# Design review: a minibinder for a Petrimonas mucosa peptidase-domain protein

The binder covered a surface formed by the target's N-terminal helix, neighbouring strands and their loops, where hydrophobic side chains lay among charged ones. The target was the Peptidase S24/S26A/S26B/S26C domain-containing protein of Petrimonas mucosa.

Target sequence: MLNNAQLLDLVRNELSEGGSVKIKARGNSMRPLIQGNRDELVLCKPNEDSFKKGSIVLARLQEEHMVAHRIAVTDGNTLVLRGDGNIAARETVKPKDVVAEVIAVVRGRKMIRKGSLCWNKYRYLWPSNPLLRRVLLKLFAGKQD

Starting binder, 72 residues: NDPISPEEKARLARAAVAHYKKETGEDVEFKSIMVRGNNYLFTLLTDKFGNVKAAVKDSDGKFSVEPAEVEA

This is the structural model for those sequences.
Amino acid sequence: MLNNAQLLDLVRNELSEGGSVKIKARGNSMRPLIQGNRDELVLCKPNEDSFKKGSIVLARLQEEHMVAHRIAVTDGNTLVLRGDGNIAARETVKPKDVVAEVIAVVRGRKMIRKGSLCWNKYRYLWPSNPLLRRVLLKLFAGKQD
Amino acid sequence: NDPISPEEKARLARAAVAHYKKETGEDVEFKSIMVRGNNYLFTLLTDKFGNVKAAVKDSDGKFSVEPAEVEA
Repeated sequence: MLNNAQLLDLVRNELSEGGSVKIKARGNSMRPLIQGNRDELVLCKPNEDSFKKGSIVLARLQEEHMVAHRIAVTDGNTLVLRGDGNIAARETVKPKDVVAEVIAVVRGRKMIRKGSLCWNKYRYLWPSNPLLRRVLLKLFAGKQD
Repeated sequence: NDPISPEEKARLARAAVAHYKKETGEDVEFKSIMVRGNNYLFTLLTDKFGNVKAAVKDSDGKFSVEPAEVEA
């Protein structure tokens, strides 16, 4: 598997050509919208709207880790990221650490695009409250298989 | 980073595609190459779905097929 520096280089190179890139997801920290080994992510170069609350961004973390998580909070100078499948875990990054925005999830022949009903359900209605999130994640646990 | 001549780029691209086929059995198309440190990093696409695949040629000239995956 590519190390994170190699993956970063690949993504940046592909996005510099003005298009998008489709890469396989791994892990489950953005469940239920995104599930590893099932879904592919369409990435594009960030624009001004990419840095708003609710956007899903690929960002560099400390220790050369990269993750695609949702912007939960921003004050303009910092971004607090949180995976939809995470109860308490959060990451703090700067806008300069954002490599790409996730604009679609591809699942076999189905595509869940940014702005679609399914996408907006998670963008606007997925709860931030830890107890509610824990309940909803339990309900989806039987469907992850 | 030193530029790669078009002729050398074409040879490296063909070698990467051939190596990927030999190692995985899958046909891929060359999309791009970059020099990073002492390595060549190849971006390859599958024929039908356009999914990104990767290969690396290290400083010793050794090819490896590498999964390209985003943690999410």

Initially, the binder's first two strands faced the target helix from Q6 to E14. Its third strand paired with target K22, and its fourth strand and tail ran along target K24 to S29. All structures and outcomes here were computed, and experiments might show otherwise. Each candidate was compared with the baseline, the best design up to that point.

## 1. P67->Q

Swapping P67->Q in the fourth strand strengthened the modelled interaction, and this candidate became the baseline. Glutamine, like proline, rested against target M1 and shared a backbone hydrogen bond with target L2, so these contacts did not explain the gain.

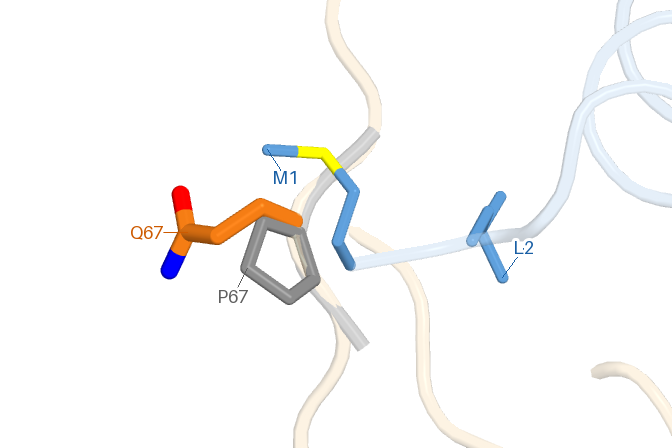
P67->Q beside target M1 and L2, with the old side chain gray, the new one orange and target residues blue. Dashes in these pictures mark polar contacts in a single prediction; the text goes by what most predictions agree on, which may be fewer bonds.

## 2. G50->S and E69->S

With G50->S and E69->S together, the modelled interaction got much weaker, and neither was kept. In the loop before the third strand, serine 50 added hydrogen bonds to target E14, S20 and K22. Serine 69 gave up salt bridges to target K24 and R26, while binder S32 lost its hydrogen bonds to the target helix. This candidate alone could not apportion the loss between the swaps.

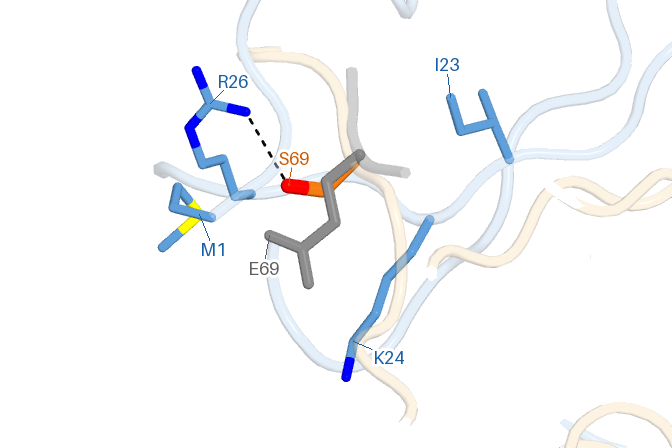
E69->S with target M1, I23, K24 and R26.

## 3. Y20->F

Y20->F, in the binder's helix, weakened the modelled interaction, so tyrosine stayed. Neither ring touched the target steadily. Binder Q67 lost contact with target M1, but why removing a hydroxyl mattered was unclear.

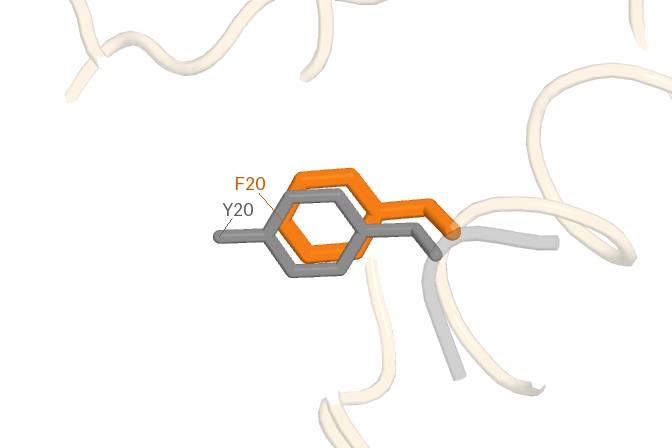
Y20->F, with no target residue near enough to be drawn.

## 4. E69->S

On its own, E69->S left the modelled interaction about the same, and the baseline stood. Serine still lay against target K24 and R26, and hydrogen bonding to R26 may have offset the lost salt bridges. This suggested that the loss in candidate 2 involved G50->S.

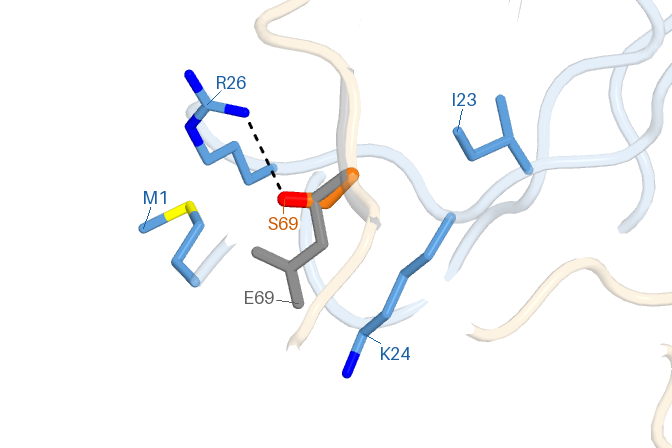
E69->S among target M1, I23, K24 and R26.

## 5. E66->F and Q67->L

The fourth-strand pair E66->F and Q67->L gave a weaker modelled interaction and was dropped. Phenylalanine stayed against target M1 and L2 but could not replace glutamate's hydrogen bond to the M1 backbone. Leucine only grazed target L2, without the earlier backbone bond. Hydrophobic bulk seemed a poor trade for these bonds, though neither swap was tested alone.

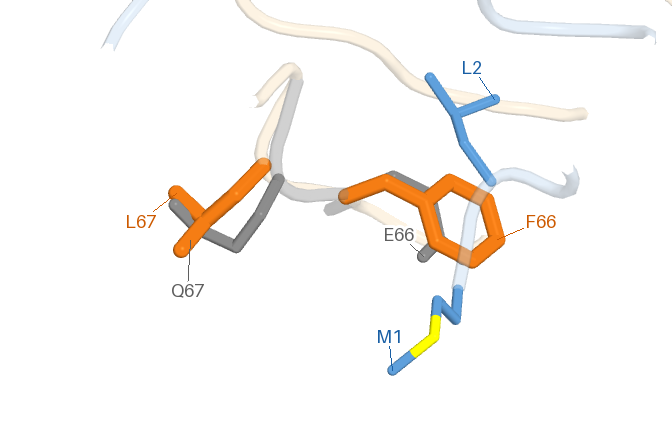
E66->F and Q67->L next to target M1 and L2.

## 6. G50->S

The modelled interaction got weaker with G50->S alone, and glycine was retained. Both residues only brushed target K22, but binder S32 lost its hydrogen bond to target E14, and binder L41 left target L2. Glycine permits backbone angles that other residues disfavor, so serine may have strained the loop.

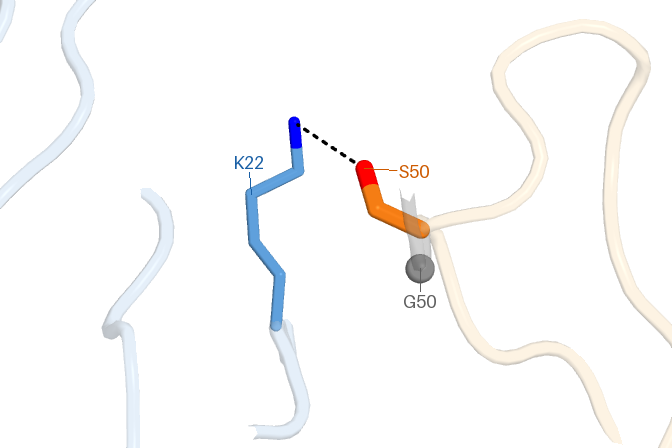
G50->S near target K22.

## 7. V56->T and E69->A

Combining V56->T with E69->A weakened the modelled interaction, leaving the baseline unchanged. Third-strand position 56 remained at the fringe of target L2 and Q6. Alanine 69 touched target M1 and R26 but offered neither glutamate's salt bridges nor serine's hydroxyl. That was a plausible cost, although it could not be separated from the effect of threonine.

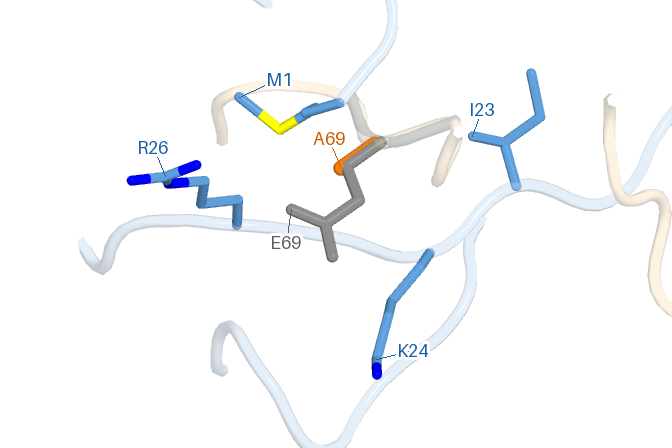
E69->A with target M1, I23, K24 and R26.

## 8. M34->A and A54->F

Together, M34->A and A54->F made the modelled interaction stronger, and both entered the baseline. On the first strand, methionine had lain across target D9 and N13, whereas alanine met target L10. On the third strand, alanine 54 had touched target L2, but phenylalanine found no steady partner.

The binder also shifted. Its K31 and S32 lost their polar links to the target helix, while its Y20 gained hydrogen bonds to target K22 and E40. The benefit may have come from this new seating, and neither swap could be credited alone.

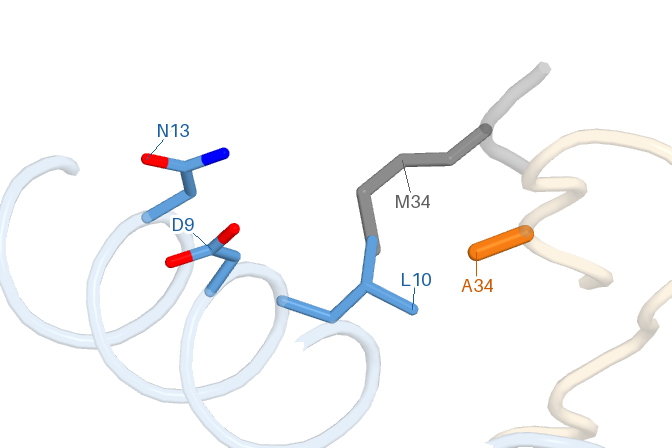
M34->A beside target D9, L10 and N13.

## 9. G50->L

A much weaker modelled interaction followed G50->L, which was discarded. Like glycine, leucine only skimmed target S20, V21 and K22, but binder Y20 lost its new hydrogen bonds. As with serine, a side chain here appeared to disturb contacts beyond the loop.

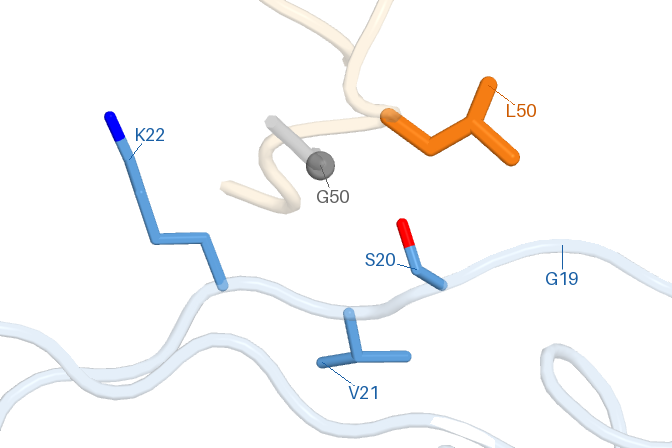
G50->L alongside target G19, S20, V21 and K22.

## 10. K53->Y

K53->Y on the third strand made the modelled interaction far weaker, so lysine remained. Lysine had formed a salt bridge with target E14 while lying against target V21. Tyrosine did neither and scarcely reached target K22. The site seemed to suit a positive charge at the end of a flexible hydrocarbon chain.

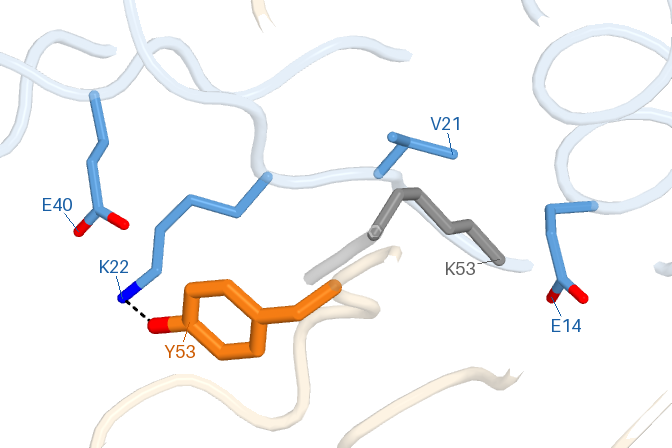
K53->Y with target E14, V21, K22 and E40.

## 11. F49->M

The loop swap F49->M strengthened the modelled interaction and was carried forward. Phenylalanine had touched target M111, while methionine reached both M111 and V42, perhaps because a flexible chain fitted this hydrophobic patch better than a rigid ring. Binder N39 also moved from target M1 and L2 toward N4, Q6 and L7.

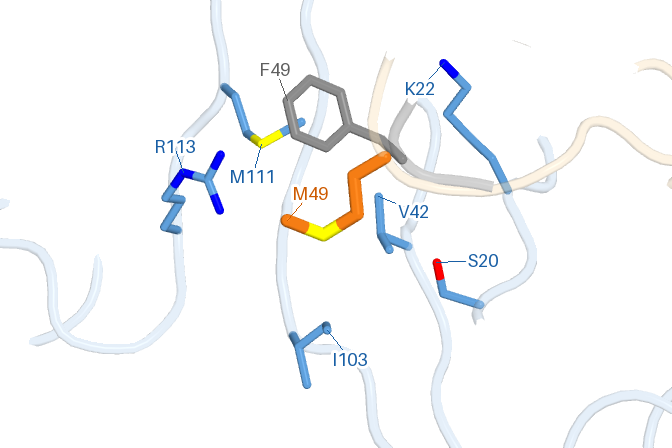
F49->M among target residues including V42, I103 and M111.

## 12. R36->K and G50->S

Pairing R36->K with G50->S sharply weakened the modelled interaction, and the baseline held. Arginine had formed a salt bridge with target D9 and leaned on target Q6 and L10. Lysine, equally charged but shorter, made no lasting contact. Serine lost glycine's backbone hydrogen bond to target S20, so either swap could have contributed.

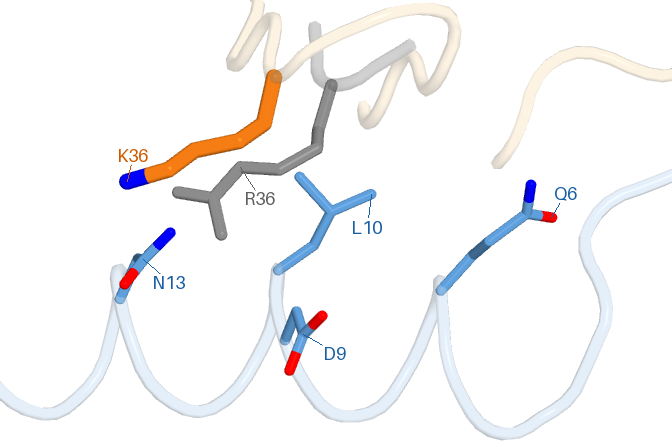
R36->K with target Q6, D9, L10 and N13.

## 13. A72->H

At the binder's C terminus, A72->H gave a far weaker modelled interaction and was set aside. Alanine had nestled against target M30 and I34, with backbone hydrogen bonds to target R26 and S29. The variant could not be placed reliably, so crowding by histidine was only a possible explanation.

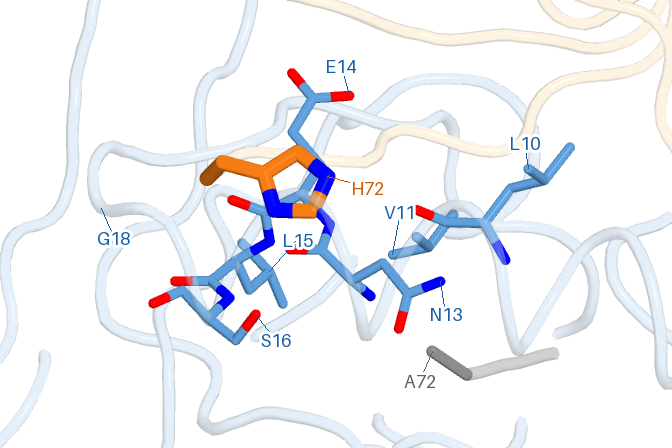
A72->H, with the variant overlaid on the baseline's pose, near target residues including L10, N13, E14 and L15.

## 14. G50->S

Applied to the updated baseline, G50->S made the modelled interaction much weaker and was not kept. Serine hydrogen-bonded to target S20 in place of glycine's backbone bond and touched target K22. However, binder A34 left target L10, and binder N39 lost contacts with target N4 and Q6. Local gains apparently came at the expense of the fit along the helix.

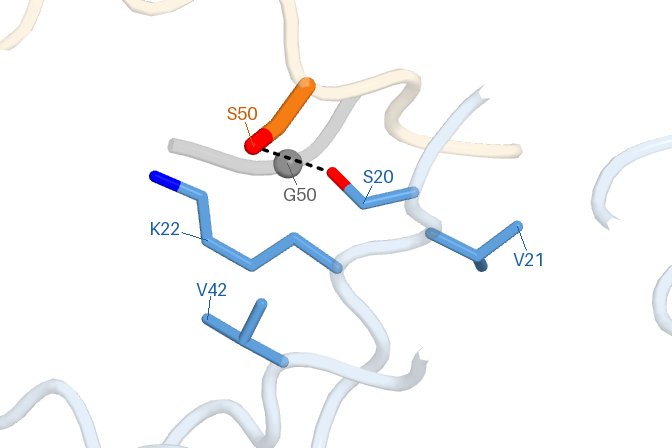
G50->S beside target S20, V21, K22 and V42.

## 15. I33->S and M49->F

I33->S with M49->F greatly weakened the modelled interaction, and both were dropped. Position 33 had no steady target contact either way, although serine might have supported the binder's own fold less well. Phenylalanine kept target M111 but exchanged target V42 for V106. Candidate 11 had already favored methionine, but each swap's share here was unknown.

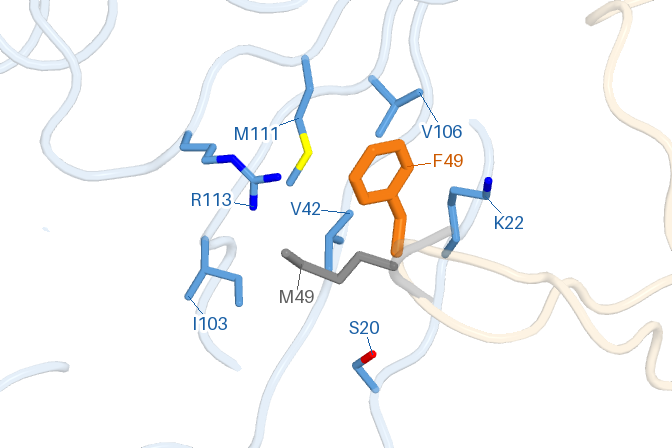
M49->F among target residues including V42, V106 and M111.

## 16. A34->T

The modelled interaction became far weaker with A34->T, so alanine stayed. Threonine lost the contact with target L10, and binder R36 and N39 lost contacts in and beside the same helix. Its branched, polar side chain may have prevented the sheet from approaching closely.

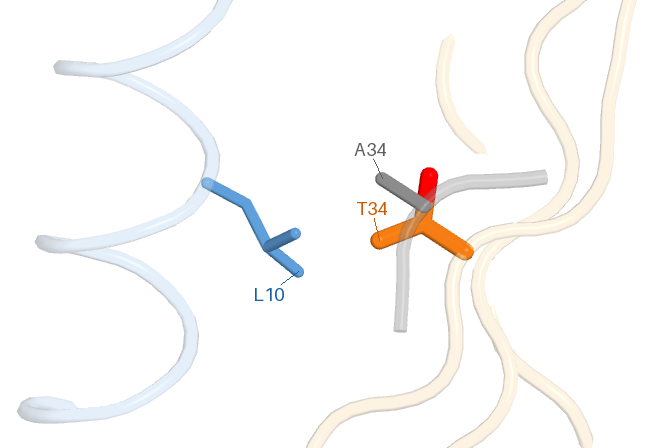
A34->T near target L10.

## The final design and what the target wanted

Candidate 11 was the best overall, carrying M34->A, F49->M, A54->F and P67->Q. Its modelled interaction was far stronger than the starting design's, and its interface was predicted with confidence.

Final binder: NDPISPEEKARLARAAVAHYKKETGEDVEFKSIAVRGNNYLFTLLTDKMGNVKFAVKDSDGKFSVEQAEVEA

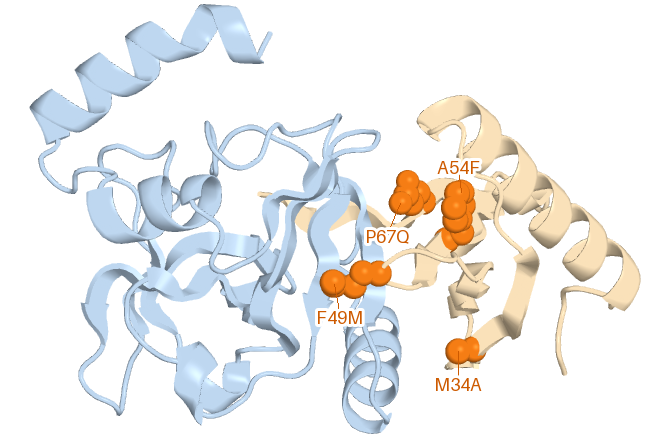
The final complex, with the target pale blue, the binder pale orange and side chains that differ from the start as orange spheres.

The predictions favored a binder anchored by backbone pairing: its N51 with target S20 and K22, and its A68, V70 and A72 along target K24 to S29. Facing the target helix, they favored a small alanine at 34 against L10, arginine at 36 for D9 and lysine at 53 for E14. Flexible, hydrophobic methionine at 49 suited target V42 and M111. Binder Y20 and Q67 supplied hydrogen bonds to target E40 in the final pose. Position 69 met target R26 with glutamate, though serine was tolerated before the pose shifted.

The predictions disfavored replacing glycine 50 with serine or leucine, enlarging alanine 34 to threonine or alanine 72 to histidine, exchanging lysine 53 for tyrosine, and removing the hydroxyl of binder Y20.